An arginine flanked by glutamates marked one edge of this site, which otherwise offered several patches of nonpolar side chains, mostly on beta strands. The target was a DUF4595 domain-containing protein from Prevotellaceae, possibly a single domain of it, and the binder was a largely helical minibinder of 81 residues. Nothing described here was measured, and every structure and effect is a prediction.

Target sequence: MKINRVFFTIIMLWYANCSFAQSFHDMLLENVKGSVKSITYKRSEGSEYVTFAKDGKIGKKDIFSPVYNKDGYLIKCKSLLLGHIGETTFIYKNNNVEISRTEIGGGLFTIHYIYNTDGTVYQEVQSLEKGNIKQTAIYTFKYHKFDSHGNWNTRTVYCGENSFFDHRVMTYWK

Starting binder sequence: MRRFFRRLRRLIFYMSIDDLFELLLKAFKLLKELEKSINDDDDDETVEEKKEIKKELFLIIRFLLRSLFGFIGIDDDDDDE

Predicted complex (target, then binder):
Amino acid sequence: MKINRVFFTIIMLWYANCSFAQSFHDMLLENVKGSVKSITYKRSEGSEYVTFAKDGKIGKKDIFSPVYNKDGYLIKCKSLLLGHIGETTFIYKNNNVEISRTEIGGGLFTIHYIYNTDGTVYQEVQSLEKGNIKQTAIYTFKYHKFDSHGNWNTRTVYCGENSFFDHRVMTYWK
Amino acid sequence: MRRFFRRLRRLIFYMSIDDLFELLLKAFKLLKELEKSINDDDDDETVEEKKEIKKELFLIIRFLLRSLFGFIGIDDDDDDE
Repeated sequence: MKINRVFFTIIMLWYANCSFAQSFHDMLLENVKGSVKSITYKRSEGSEYVTFAKDGKIGKKDIFSPVYNKDGYLIKCKSLLLGHIGETTFIYKNNNVEISRTEIGGGLFTIHYIYNTDGTVYQEVQSLEKGNIKQTAIYTFKYHKFDSHGNWNTRTVYCGENSFFDHRVMTYWK
Repeated sequence: MRRFFRRLRRLIFYMSIDDLFELLLKAFKLLKELEKSINDDDDDETVEEKKEIKKELFLIIRFLLRSLFGFIGIDDDDDDE
């Protein structure tokens, strides 16, 4: 009887240890694939740094109260944005983010994503609404270099007659 | 440009949410006005200056949108070198 309890306890600890490995799809938020550990964006207005755990969970200090669906897709979270609390929701289609909406301070910012056949983002249709005022911008992307994991490193962003260059570098687990 | 955005981030951090929206909407209005002001009667140097100002204003708008609505923090301590 005592031997059976010890054996059962070891098995339960072994299964509990295995059950800590969850699969999260937060990498979809950054349009990257594979075992991405970090992304560094080098933009003209400032660099950004994003991390992912091995299980795919995004590591950002300003995100809290995440809500995941049963398949590990982030559908809602809160963020601390310039000292104000915002709430973002996500809608997915074809294993990609289709729409994100952020509400903060009575304003609403919406991104509708349109994808190329290779899974990169072709366009972002962005709208900003507050009260009776609405502004819309369409960003179109053209990609130049990809890394060995198929994730883009360089692209040109077009909005109207303006264009600028984006550069990002990924690191990977193992 | 990186020092400008670092100072801008510090400034906007202390603004009310209503003032932030007002700033962002004014930036959009200025961009639209600047787009309308470019004409063929300007000399090439003036047209190029106006286009560069448009690009800078567009980057300001993108920065404000990402700061106010993005999940990705803007890194404020790298790459002044």

Each round edited the incumbent, meaning the best design up to that point.

The first round put proline in place of Leu25 and leucine in place of Asp79. The binder's Leu25, in its second helix, had rested against the target's Leu128 and Ile133, while Asp79 had made no lasting contact. Predicted binding was weaker, and the variant could not be placed reliably. Proline lacks the backbone NH that a helix needs, making it the likelier culprit, although the edits were not separated.

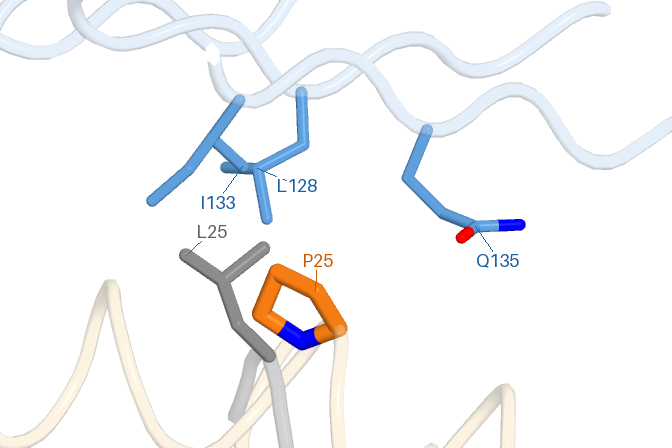
Proline in place of Leu25 near the target's Leu128, Ile133 and Gln135, with the old side chain gray, the new one orange and target residues blue. Dashes in these pictures mark polar contacts in a single prediction; only those that persist from model to model count as bonds in the text.

Round two tried arginine in place of Leu68, a residue of the binder's third helix that lay against the target's Leu82 and Ile104. This was expected to reduce affinity greatly. No dependable pose emerged, plausibly because a charged group is costly to bury among nonpolar side chains.

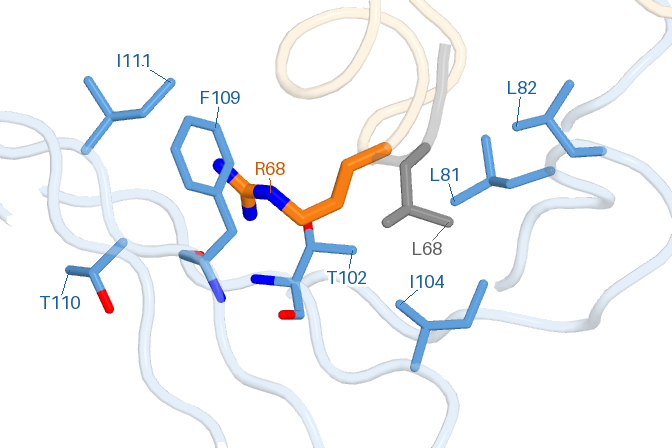
Arginine in place of Leu68, laid onto the earlier design's pose, near the target's Leu82, Ile104 and Phe109.

Next came tryptophan in place of Ile74, in the loop after the binder's third helix. The isoleucine had only grazed the target's Ser47 and Glu48. Predicted affinity was higher, and the variant became the incumbent. Trp74 lay across the target's Glu45, Gly46 and Glu48. Its broad ring probably covered backbone and side-chain carbons that isoleucine could not reach, a reminder that even an acidic stretch offers surface for packing.

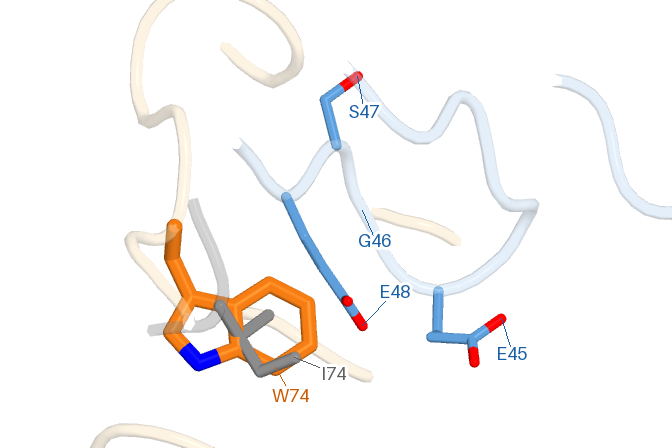
Tryptophan in place of Ile74, with the target's Glu45, Gly46, Ser47 and Glu48.

Round four placed serine where the binder had Phe69, whose ring touched the target's Thr102, Ile104, Phe109 and Leu128 from the third helix. By the model, this design was less likely to bind. Serine kept only Phe109, and the binder's Leu25 and Phe71 also lost some packing. A small polar side chain presumably left this hydrophobic patch underfilled.

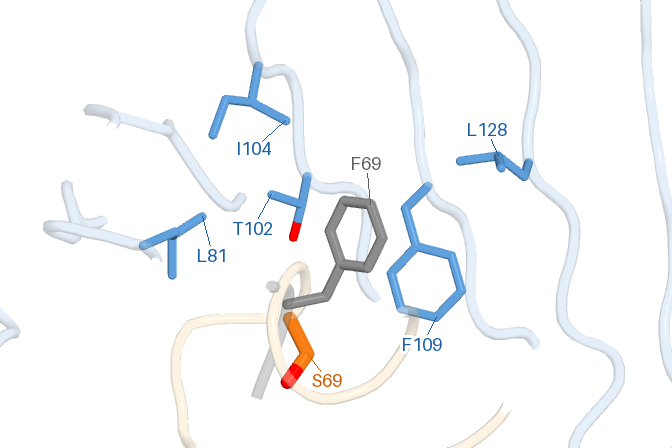
Serine in place of Phe69, with the target's Thr102, Ile104, Phe109 and Leu128.

The fifth round combined valine in place of Phe5 with methionine in place of Leu59. The binder's Phe5, in the first helix, had leaned on the target's Glu45, and Leu59, in the third, on its Phe164. Together the edits were expected to hurt. Valine still reached Glu45, but methionine left Phe164 and merely brushed the target's Ser44, while the binder's Arg62 lost its salt bridge to Glu45. Either edit could have been responsible.

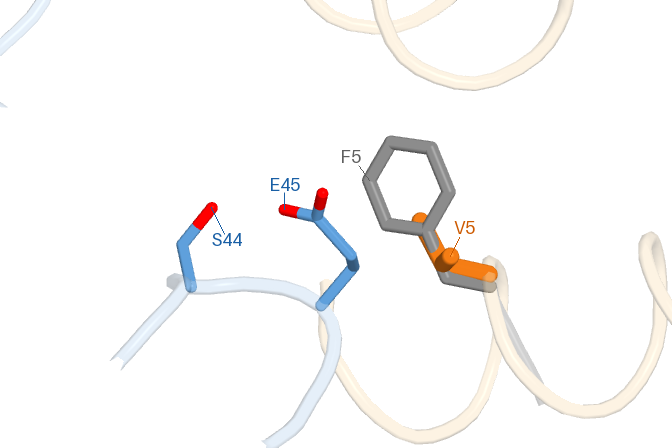
Valine in place of Phe5, beside the target's Ser44 and Glu45.

In round six the edit was phenylalanine in place of Leu65, which met the target's Phe109 from the binder's third helix. Predicted affinity fell. The new ring touched the same Phe109 and found no further partner, and the binder's Leu20 came away from the target's Leu82. The extra bulk may have nudged the helices out of position.

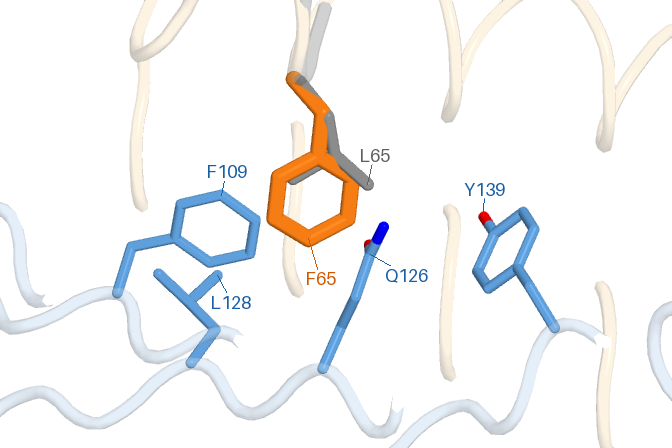
Phenylalanine in place of Leu65, near the target's Phe109, Gln126, Leu128 and Tyr139.

Round seven introduced tyrosine in place of Gly70, a binder loop residue that had scarcely touched the target's Lys60 and Leu81. Predicted binding was essentially unchanged, so the incumbent stayed. Tyrosine packed against the target's Phe109 and Ile111 and hydrogen-bonded to Gln126, but the binder's Arg62 lost its salt bridge to the target's Asp166. Gains and losses may simply have cancelled.

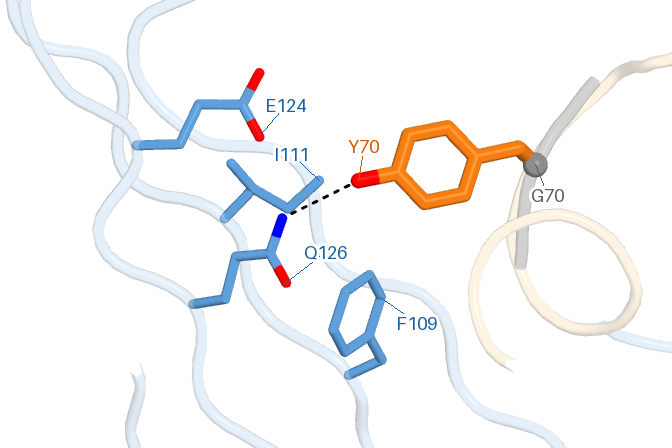
Tyrosine in place of Gly70, with the target's Phe109, Ile111, Glu124 and Gln126.

The same loop then received glutamate in place of Phe71 and leucine in place of Gly73. The binder's Phe71 had nestled among the target's Lys60, Ile63, Cys77, Thr88 and Phe90, with a backbone hydrogen bond to Lys60, and Gly73 had paired with the backbone of the target's Tyr49. The pair was expected to reduce affinity. The model gave no trustworthy pose. A carboxylate in a largely nonpolar pocket could explain this, as could the loss of glycine's flexibility.

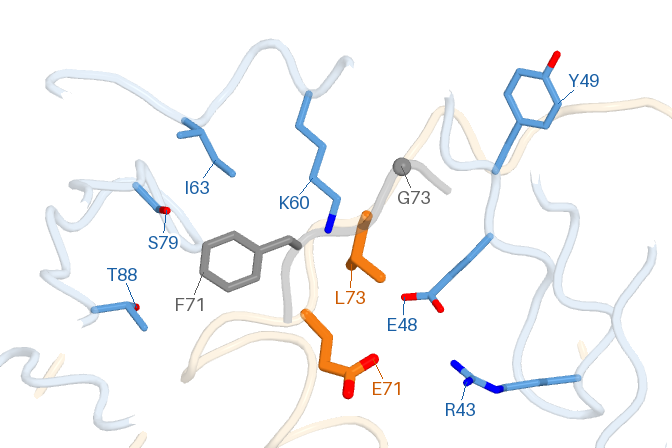
Glutamate in place of Phe71 and leucine in place of Gly73, near the target's Tyr49, Lys60, Ile63 and Thr88.

Round nine tested methionine in place of Phe58, in the binder's third helix, where the ring had contacted the target's Tyr139, Cys159, Asn162 and Phe164. Predicted binding was stronger, and the edit was carried forward. Methionine gave up Tyr139 but kept the rest. Elsewhere, the binder's Leu25 reached the target's Gln135, Arg62 reached Phe164 and Arg66 formed a salt bridge with Glu30, though the binder's Phe69 lost Ile104. A flexible side chain perhaps let the helix settle more comfortably.

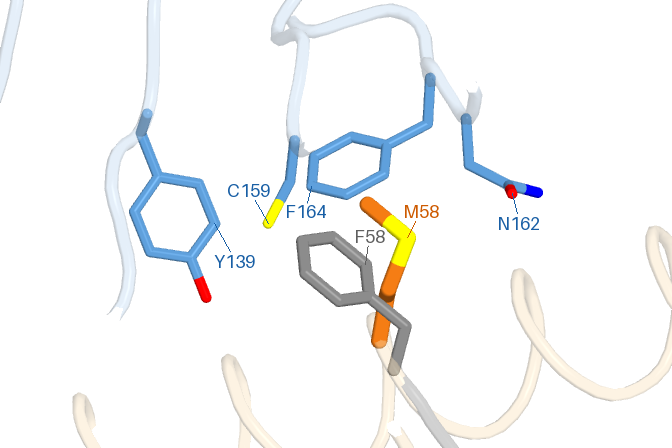
Methionine in place of Phe58, with the target's Tyr139, Cys159, Asn162 and Phe164.

Round ten returned to phenylalanine in place of Leu65, now on the incumbent carrying Met58. The leucine had still been resting on the target's Phe109. This time predicted affinity was much lower. The ring again met only Phe109, while the binder's Leu68 lost the target's Leu82, Phe69 lost Thr102, and Met15 lost a backbone hydrogen bond to His84. Both attempts suggested that a ring here disturbs packing elsewhere.

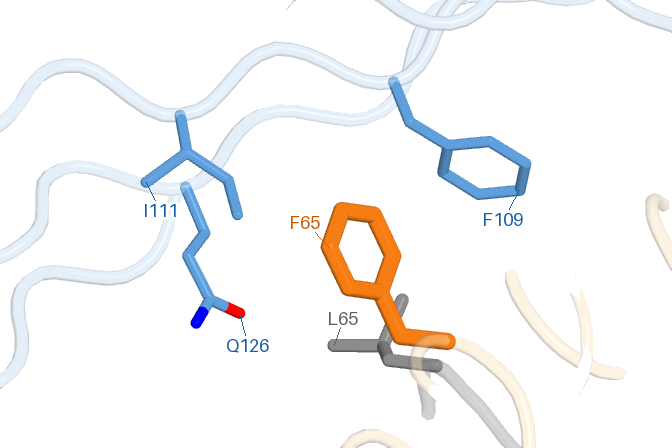
Phenylalanine in place of Leu65, near the target's Phe109, Ile111 and Gln126.

Histidine in place of Phe5 and isoleucine in place of Gly73 made up round eleven. These binder residues had, respectively, packed against the target's Glu45 and hydrogen-bonded to the backbone of its Tyr49. The variant was far less likely to bind, by the model. Both contacts survived, and isoleucine even added packing on Tyr49, but the binder's Arg2 and Arg62 lost their contacts with the target's Arg43, and Met15 its bond to His84. A branched side chain may have strained the loop, though the histidine could not be cleared of blame.

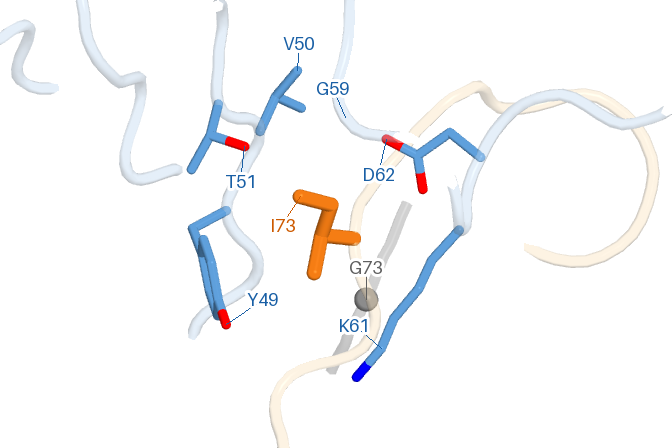
Isoleucine in place of Gly73, with the target's Tyr49, Val50 and Thr51.

Round twelve put tyrosine in place of Asp75, a binder loop residue that lay against the target's Ser47 and shared a backbone hydrogen bond with it. The edit was expected to hurt. Tyrosine packed on Ser47 and Glu48, but the hydrogen bond disappeared, as did the salt bridge from the binder's Arg66 to the target's Glu30. Added surface apparently did not repay the loss of backbone pairing.

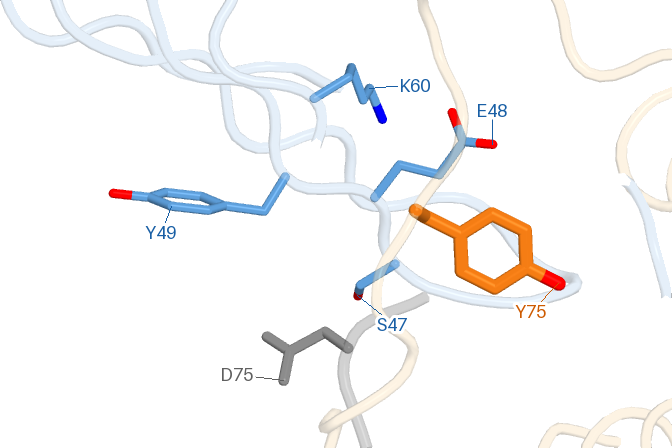
Tyrosine in place of Asp75, with the old binder laid onto the new pose, near the target's Ser47, Glu48 and Tyr49.

The binder's second helix next took phenylalanine in place of Leu20 and glutamate in place of Lys32. Leu20 had touched the target's Leu82, and Lys32 had hydrogen-bonded to its Gln135. Predicted affinity stayed about level, and neither edit was kept. Phenylalanine maintained the Leu82 contact, whereas glutamate found no stable partner. Unless the effects offset each other, that hydrogen bond probably contributed little.

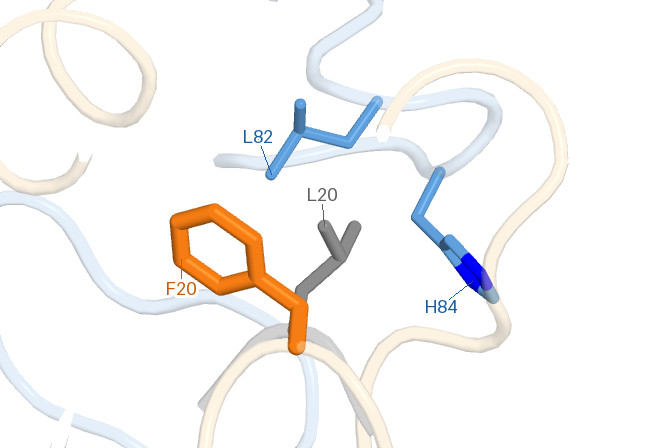
Phenylalanine in place of Leu20, beside the target's Leu82 and His84.

Round fourteen tried leucine in place of Arg2. From the binder's first helix, the arginine had hydrogen-bonded to the backbone of the target's Arg43 and lain against Gly46. Predicted binding weakened. Leucine only skimmed the target's Ser44, Glu45 and Gly46, presumably because it lacked both the reach and the hydrogen-bonding groups of arginine.

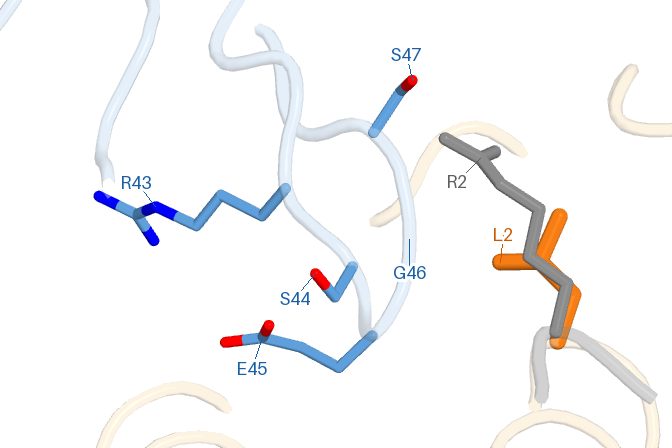
Leucine in place of Arg2, with the target's stretch from Arg43 to Ser47.

In round fifteen the binder received phenylalanine in place of Leu25, which by then touched the target's Leu128, Ile133 and Gln135. This was expected to enhance affinity, and it produced a new incumbent. The ring retained those partners and extended to the target's Glu129 and Lys130, while the binder's Phe71 picked up Leu81. This patch seemed to have room for a larger, flatter side chain that still suited a helix.

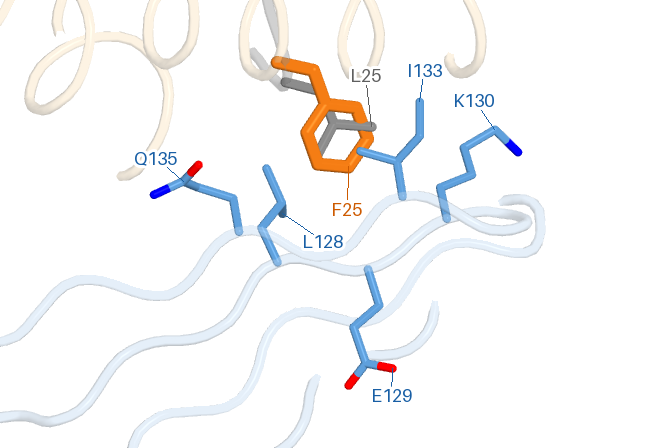
Phenylalanine in place of Leu25, with the target's Leu128, Glu129, Lys130, Ile133 and Gln135.

Round sixteen paired histidine in place of Arg2 with leucine in place of Asp75. In this incumbent's model, the binder's Arg2 only brushed the target's Ser44, while Asp75 still packed and paired with Ser47. Predicted affinity was lower. Histidine made only glancing contacts, and leucine packed on the target's Ser47 and Tyr49 without the backbone bond. The binder's Arg66 again lost the target's Glu30. The echo of round twelve pointed toward position 75, but did not isolate it.

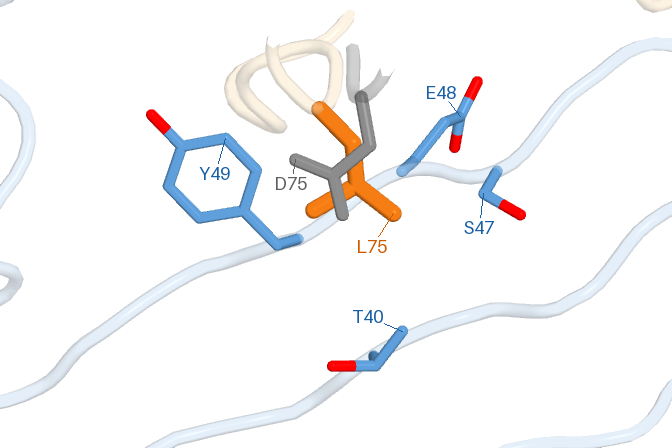
Leucine in place of Asp75, near the target's Ser47, Glu48 and Tyr49.

Round seventeen brought phenylalanine in place of Lys55 and alanine in place of Ile72. The binder's Lys55, in the third helix, had hardly touched the target's Ser163, and Ile72, in the loop, had packed against its Glu48. By the model, the variant was more likely to bind, and both edits were kept. Phe55 only grazed the target's Ser163 and Phe164, while Ala72 contacted Glu48 and Val50. The binder's Gly70 gained a backbone hydrogen bond to the target's Lys60 and Asp78 bonded to Ser47, although Phe71 lost Cys77 and Leu81. A smaller side chain may have let the loop sit closer, but the credit belonged to the pair.

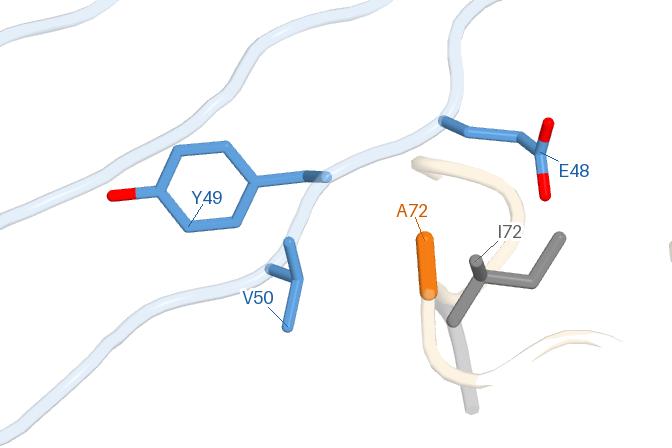
Alanine in place of Ile72, with the target's Glu48, Tyr49 and Val50.

That design was the best overall, carrying Phe25, Phe55, Met58, Ala72 and Trp74. Its predicted binding was much stronger than that of the start, and its interface was modelled with confidence.

Final binder sequence: MRRFFRRLRRLIFYMSIDDLFELLFKAFKLLKELEKSINDDDDDETVEEKKEIKFELMLIIRFLLRSLFGFAGWDDDDDDE

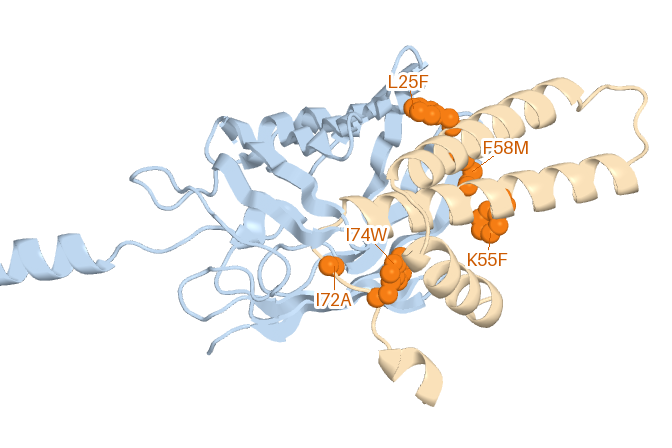
The whole final complex, with the target pale blue, the binder pale orange and the side chains that differ from the start as orange spheres.

For this target, the predictions favored hydrophobic side chains sized to each patch. On the binder, that meant phenylalanine at 25 and 69 around the target's Leu128, leucine at 68 against Leu82, leucine at 65 against Phe109, and methionine at 58 beside Cys159 and Phe164. The binder's Ile17 and Phe21 also covered the target's Ile104, but were never varied.

In the binder's loop, the predictions favored tryptophan at 74 over the target's Glu45 to Glu48, and aspartate at 75, with its backbone paired to Ser47. Phenylalanine at 71, alanine at 72 and glycine at 73 belonged to the preferred loop too, on the weaker evidence of paired edits. Arginine was preferred at binder position 2, near the target's Arg43, and the untested Arg62 and Arg66 supplied salt bridges to the target's glutamates.

The models argued against charge at binder position 68, a small polar residue at 69, a ring at 65, bulky replacements at 75 and probably proline within the second helix. Added contacts tended to raise predicted affinity only when the loop's backbone pairing and most of the neighboring packing survived.